The target is CheD, a probable chemoreceptor glutamine deamidase.

Target sequence: MLPRKFIHVGEIFVGIKPTEIVTVLGSCVSVCLYDKAQMIGGMNHYLLPLWNGNGLESPKFGNVAIPKLIENMENIGCLRCNMEAKIFGGANIHRANSEGQMIGQKNILIAKEILRQWHIPIRAEDTGGNNGRRIMMISDANRIMLKYVQNEMMND

Starting nanobody: QVQLQESGGGLVQAGDSLRLSCTTSGSISSDYTLGWFRQAPGEEREFGASIIKDGLTNYADSVKGRFTISRDNAKNTVYLQMNSLKAEDTAVYYCAASRRIGLYRTSPVDYWGQGTQVTVSS

In silico complex, binder last:
């Protein structure tokens, strides 16, 4: 019944009207942000933890995506003091690349640090590990449905 | 009263190394992002490096691989190890503290040090 919105890397969506916001996460992280007074939720999906100010200011970076999600919610009337977060993703999905393992961990770390410094409490998390995740946020109820992504068959 | 005090600047030759220190005092907690910016004569103050409480670092493209930022929270000190110095690194280096993680430009900086001169001669 609710409309469904799938978001990809670098996208941000705020469900002004109740929406099922869906994404799939490997080493990427989503912050699901909810204003409990307005009953409005939003989600981002970022790939890398930190933009250094050079090049395009893209929400594929955590230090861009998380402030922009907060600002997008504030622009429609949400108040930061009413916000709470849930975070998902940051899996270690690279088989032999320790750099890829560090990226998932760094993406989790940057979410926690930014939310703490902005005084937004984290109410739940499902992060790390070795499995991808499909998540769906019901944007007006702050409910997250989570399914681990099973490995594809190695028949190719 | 909040203070940031830089030290370790000076005159060095191209290719040399230099280590800057910045001691923080007052209400700057370990939760602040600490960083180094630099300003060459006639130019804008530019981002060099930053480090958050838990050790995640960020570097400007111009210094990646040559500079290393680190912090010692017990001593309220942030360091900038500068290796393979070039004439282009000549600048006044400023310690910075910010409550914001996205420390890569000047506007979110809450506190600045007075600066220390680094001069790299050929």
């Amino acid at each position: 019944m609710l409309p469904r919105k799938f978001i990809h890397v670098g996208e941000i969506f705020v469900g002004i009207k109740p929406t099922e916001i869906v994404t799939v996460l490997g080493s990427c992280v989503s912050v699901c942000l909810y204003d409990k007074a307005q009953m409005i939720g939003g989600m981002n999906h970022y790939l890398l933890p930190l933009w250094n100010g050079n090049g395009l200011e893209s929400p594929k970076f955590g230090n861009v995506a998380i402030p922009k999600l907060i600002e997008n919610m504030e622009n429609i009337g949400c108040l930061r003091c009413n916000m709470e977060a849930k975070i998902f993703g940051g899996a270690n999905i690279h088989r032999a690349n320790s750099e890829g393992q560090m990226i998932g961990q760094k993406n989790i770390l940057i979410a926690k640090e930014i939310l703490r410094q902005w005084h937004i409490p984290i109410r739940a998390e499902d992060t790390g590990g070795n499995n991808g995740r499909r998540i769906m946020m019901i944007s007006d109820a702050n409910r997250i449905m989570l399914k681990y992504v099973q490995n594809e068959m190695m028949n190719d | 009263q909040v203070q940031l005090q830089e030290s370790g600047g000076g005159l060095v030759q191209a290719g040399d190394s230099l280590r800057l220190s910045c001691t923080t005092s007052g209400s700057i907690s370990s939760d602040y992002t600490l960083g180094w910016f630099r300003q060459a004569p006639g130019e804008e103050r530019e981002f060099g490096a930053s480090i958050i409480k838990d050790g995640l670092t960020n570097y400007a493209d111009s210094v990646k691989g040559r500079f290393t930022i680190s912090r010692d929270n017990a001593k309220n000190t942030v360091y900038l190890q500068m290796n393979s110095l070039k004439a282009e690194d000549t600048a006044v280096y400023y310690c910075a503290a910010s409550r914001r993680i996205g420390l890569y430009r000047t506007s979110p900086v809450d506190y600045w040090g007075q600066g220390t001169q680094v001069t790299v001669s050929s």

The site joins a loop region, spanning the target's Pro49 to Glu57, with a helical face running from Lys106 to Trp118. Numbering is sequential along each chain, with no antibody scheme. Every structure and binding verdict here comes from prediction rather than experiment. Each round changes the nanobody and compares it with the parent, the best design so far.

Would R99Y, in CDR3, improve predicted binding? No, it is a lateral move, and the parent stays. Arginine and tyrosine both hydrogen-bond to the target's Gln117 through their backbone, which may explain why the side chain matters little.

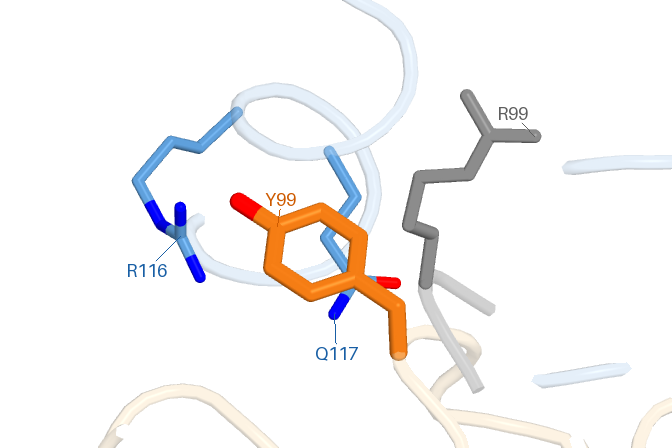
R99Y near the target's Arg116 and Gln117, with the old side chain gray, the new one orange and target residues blue. In every panel, a dashed line is a polar contact in that particular model; a bond that most other predictions lack is treated as absent in the text.

How does a variant with I101N and Y104M, both in CDR3, compare? It is predicted to bind far more weakly and is dropped. Ile101 lay against the target's Glu113, Ile114 and Gln117, and Tyr104 against its Trp51, Asn52 and Gly53. The variant cannot be placed reliably, and neither change can be singled out.

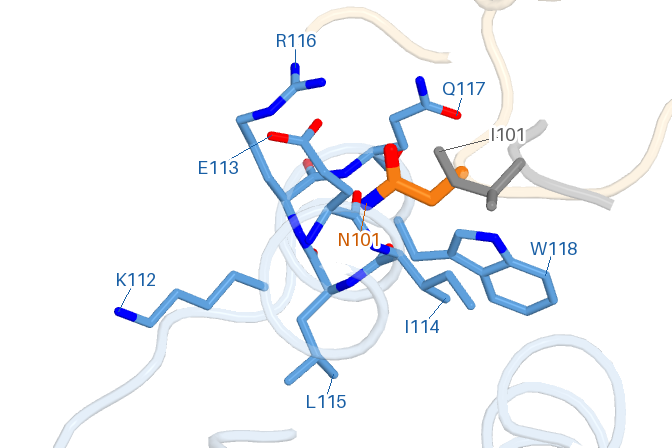
I101N laid onto the parent's pose, near the target's Glu113, Ile114 and Gln117.

Does I101A gain or lose affinity? It gains predicted affinity and becomes the parent. Alanine gives up the target's Ile114, still touches Glu113 and adds a backbone hydrogen bond to Gln117. A smaller side chain plausibly lets the main chain approach the helix.

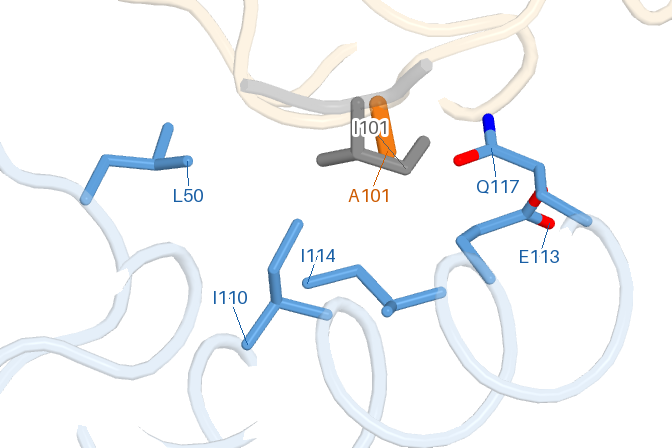
I101A beside the target's Glu113, Ile114 and Gln117.

Would K53R, in CDR2, be an improvement? No, predicted binding is about level, so the parent stays. Lysine already touched the target's Glu113. Arginine forms a salt bridge with it but also presses against the target's positive Arg116, so attraction and repulsion may cancel.

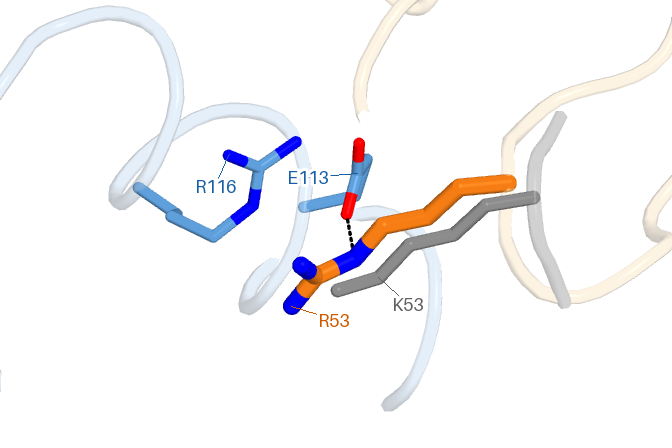
K53R with the target's Glu113 and Arg116.

How does binding look with I52N in CDR2 and R100K in CDR3? It is modelled as far weaker, and both are discarded. Ile52 rested against the target's Glu113, and Arg100 against its Trp118. Losing isoleucine's nonpolar surface or arginine's flat tip could be costly, but no dependable pose emerges to tell which.

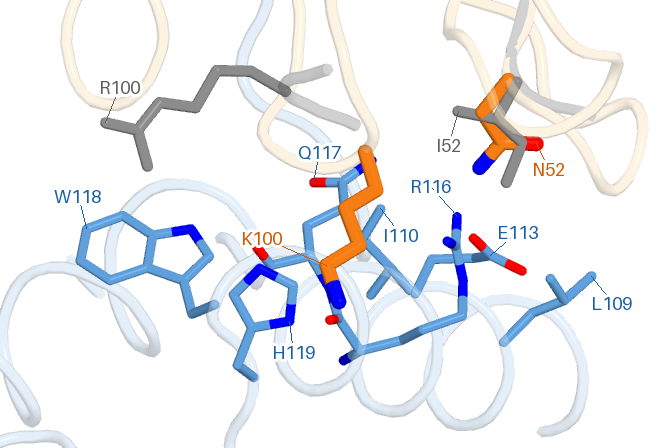
R100K and I52N laid onto the parent's pose, near the target's Leu109, Glu113 and Trp118.

Does affinity rise or fall with N58V, in CDR2? It falls sharply in the prediction, and the parent stays. Asn58 nestled against the target's Leu50 and Asn52 and hydrogen-bonded to the backbone of Trp51. Valine's side chain cannot make that bond, a likely reason the variant finds no convincing fit.

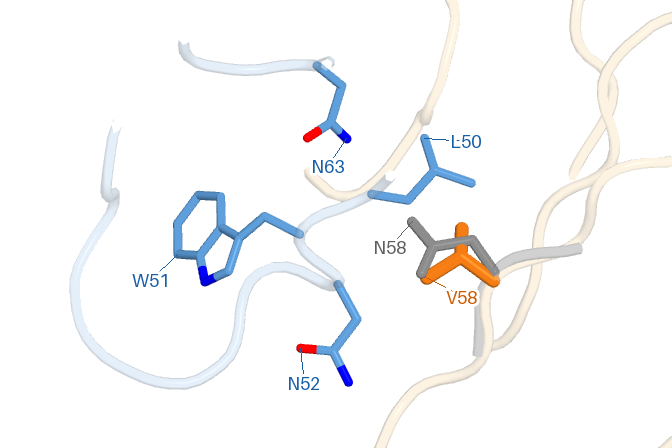
N58V by the target's Leu50, Trp51 and Asn52.

Would R99G give a better binder? No, the prediction is essentially unchanged, and Arg99 stays. Glycine keeps the backbone bond to the target's Gln117, again suggesting that the main chain does the work here.

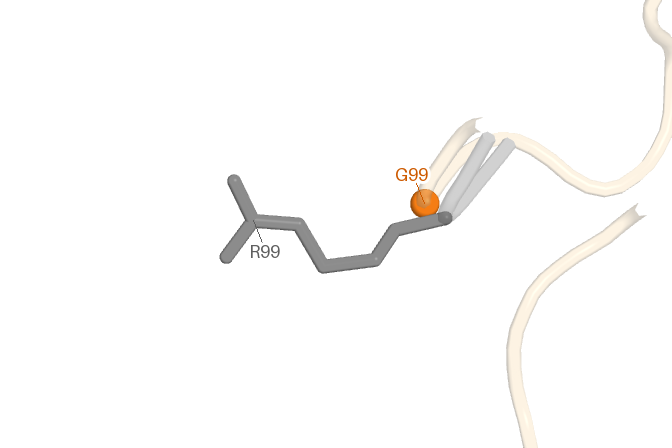
R99G, with no target residue close enough to draw.

How do Y59L in CDR2 and A101K fare together? Predicted binding is much weaker, and neither is kept. Tyr59 bonded through its backbone to the target's Asn52, while Ala101 sat against the helix. Lysine may crowd that spot, but with paired changes and an uncertain pose, this is conjecture.

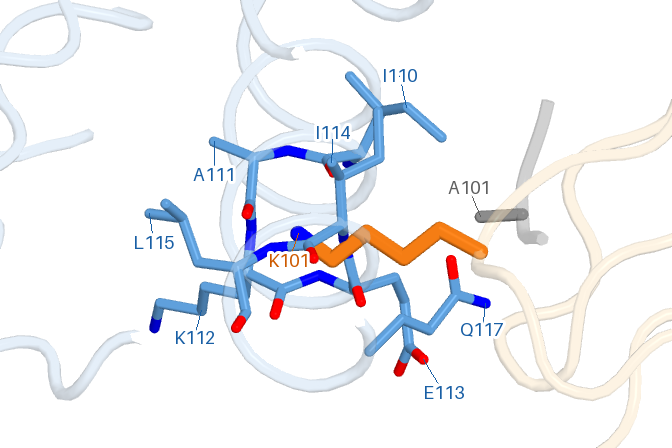
A101K laid onto the parent's pose, near the target's Glu113, Ile114 and Gln117.

Is affinity gained or lost with D31Y, in CDR1, and N58F? Much is lost in the model, so the parent stands. Tyrosine cannot reproduce Asp31's salt bridge with the target's Arg116, nor phenylalanine Asn58's hydrogen bond to its Trp51. Either loss could explain the lack of a trustworthy pose.

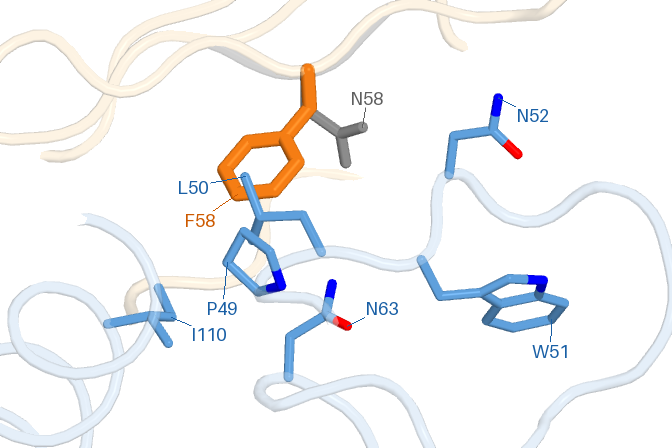
N58F laid onto the parent's pose, near the target's Leu50, Trp51 and Asn52.

Would K53R with Y104A improve on the parent? Yes, predicted binding improves, and both carry forward. Arg53 again pairs with the target's Glu113. Ala104 lets go of the target's Gly53 but keeps Trp51 and Asn52, while the binder's Arg105 now meets Trp51 and forms a salt bridge with Glu57. Since K53R alone was neutral, removing the tyrosine ring probably makes the difference, perhaps by making room for Arg105.

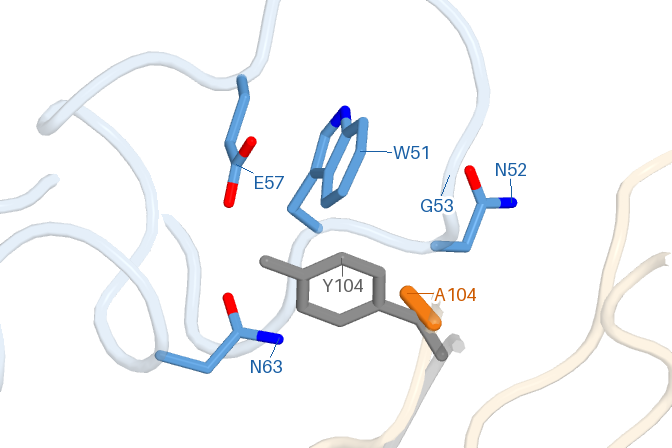
Y104A near the target's Trp51, Asn52, Gly53 and Glu57.

How does the variant with D31E and A104V bind? More tightly, by prediction, and it becomes the parent. Glu31 preserves the salt bridge with the target's Arg116, and Val104 touches Trp51 and Asn52 as alanine did. The binder's Gly102 loses a backbone bond to the target's Asn63. These contacts do not explain the gain or credit either change.

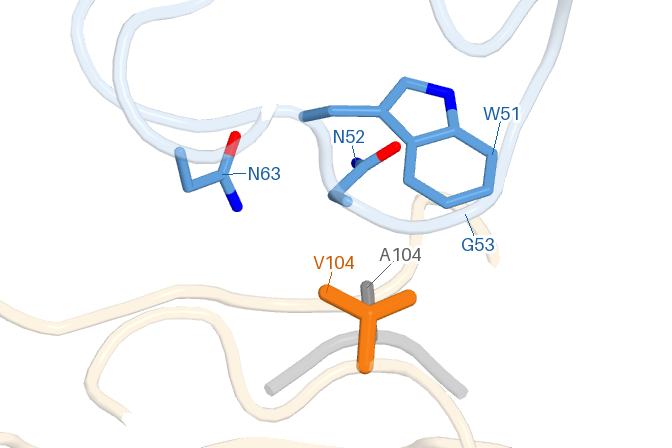
A104V beside the target's Trp51 and Asn52.

Does R105L, in CDR3, gain or lose affinity? It loses a great deal of computed affinity and is dropped. Arginine lay against the target's Trp51 and paired with Glu57, whereas leucine makes no lasting contact. This spot appears to need reach and positive charge.

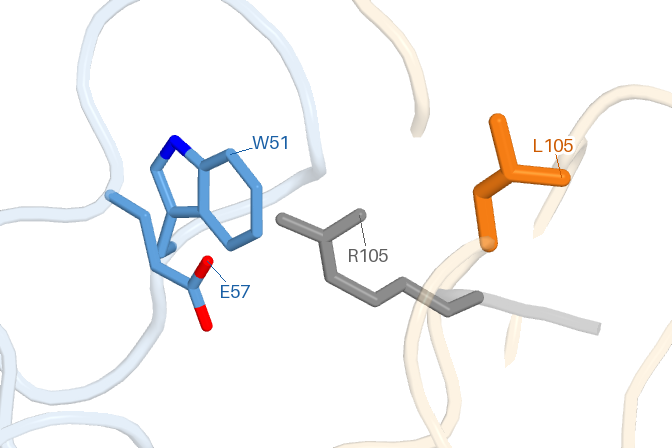
R105L with the target's Trp51 and Glu57.

Would V104A with P108V, also in CDR3, be a step forward? Yes, in the prediction, and this is the new parent. Ala104 keeps the target's Trp51 and Asn52, and neither residue at 108 steadily touches the target. The binder's Leu56 gains contact with the target's Leu109, and Arg105 settles against Glu57. Replacing proline might relax the loop, but its effect is not isolated.

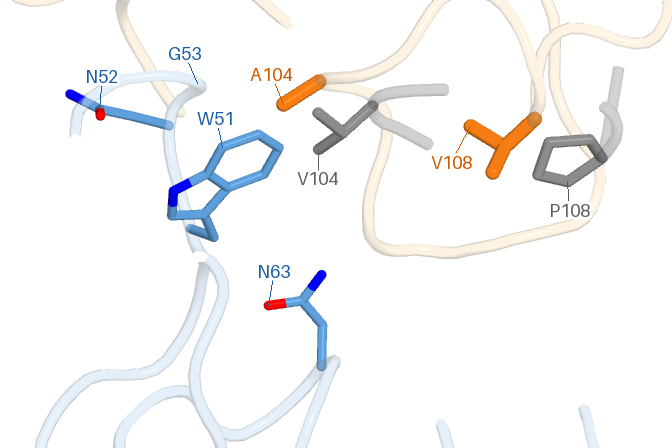
V104A and P108V, with the target's Trp51, Asn52 and Gly53.

How do R99S and R100F affect binding? It is predicted to be far weaker, and both are rejected. Ser99 retains the backbone bond to the target's Gln117. Where Arg100 touched Trp118, phenylalanine also reaches the target's Asn63, Pro67 and Ile114, so broader contact does not explain the outcome. Earlier tolerance at 99 makes R100F the likelier cause.

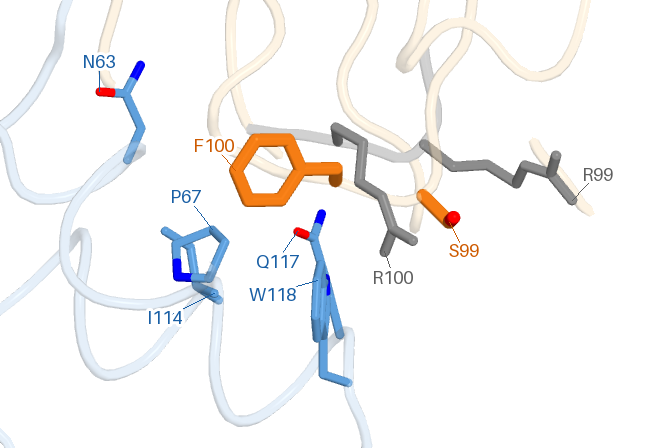
R100F and R99S near the target's Asn63, Pro67, Ile114, Gln117 and Trp118.

Does affinity rise or fall with R100G and R105S? Predicted affinity falls steeply, and the parent stays. Gly100 leaves the target's Trp118 and only grazes Gln117, while Ser105 loses Trp51 and Glu57. The binder's Arg53 also loses its salt bridge with the target's Glu113. The result echoes R105L, though either change may contribute.

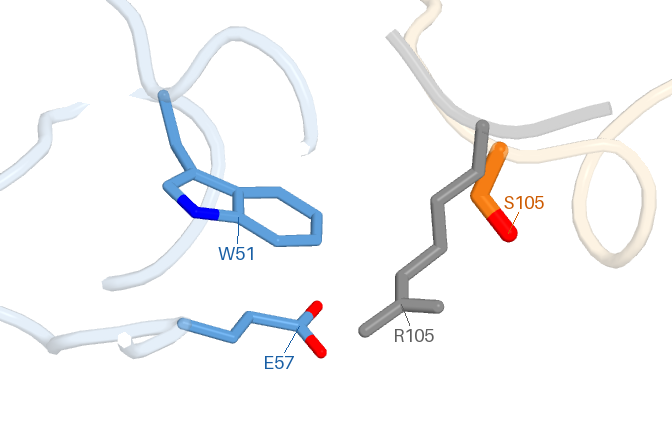
R105S with the target's Trp51 and Glu57.

Would R99Y with A101I improve the design? No, it is a predicted setback, and neither is kept. Tyr99 keeps its backbone bond to the target's Gln117 and now leans against that residue. Ile101 touches the target's Ile110, Glu113, Ile114 and Gln117 but loses alanine's backbone bond. Given the earlier single changes, isoleucine's bulk is the probable cause.

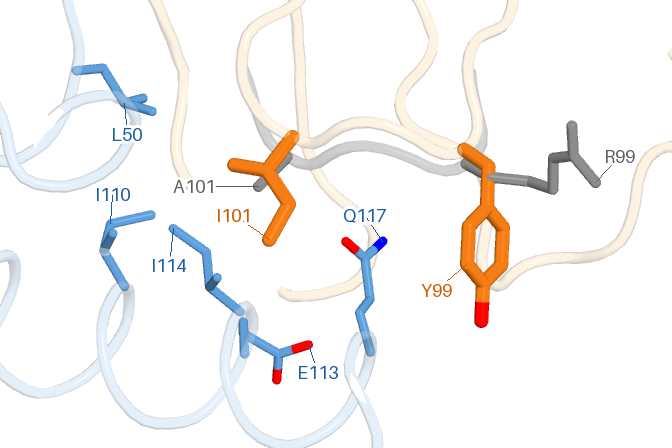
A101I and R99Y near the target's Ile110, Glu113, Ile114 and Gln117.

The best design overall carries D31E, K53R, I101A, Y104A and P108V. It is predicted to bind far better than the start, with a confidently modelled interface.

Final nanobody: QVQLQESGGGLVQAGDSLRLSCTTSGSISSEYTLGWFRQAPGEEREFGASIIRDGLTNYADSVKGRFTISRDNAKNTVYLQMNSLKAEDTAVYYCAASRRAGLARTSVVDYWGQGTQVTVSS

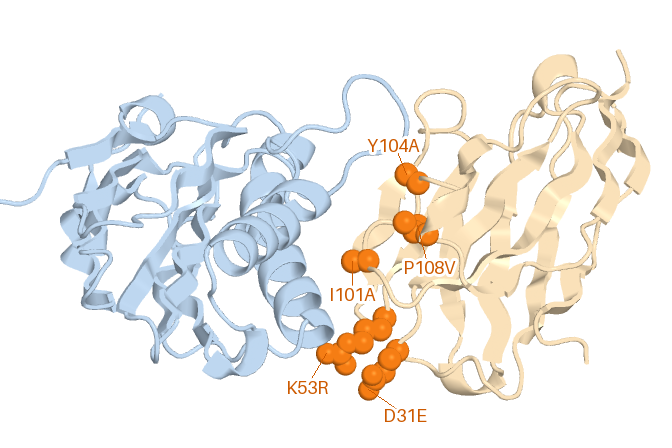
The final complex, with the target pale blue, the binder pale orange and side chains that differ from the start as orange spheres.

What does this target want from a binder? Along its loop, the predictions favor the binder's Asn58 bonding to the backbone of Trp51, and a long, positive Arg105 reaching Trp51 and Glu57. Along its helix, they favor a small residue at binder position 101, whose backbone can bond to Gln117. Position 104 does best with alanine or valine, while 99 accepts very different side chains.

With less direct support, they favor an acid at binder position 31 facing the target's Arg116, Arg100 against its Trp118, and nonpolar Ile52 and Leu56 against its Leu109. The predictions argue against nonpolar replacements at 58 or 105, bulk at 101, and assuming that more contact means tighter binding.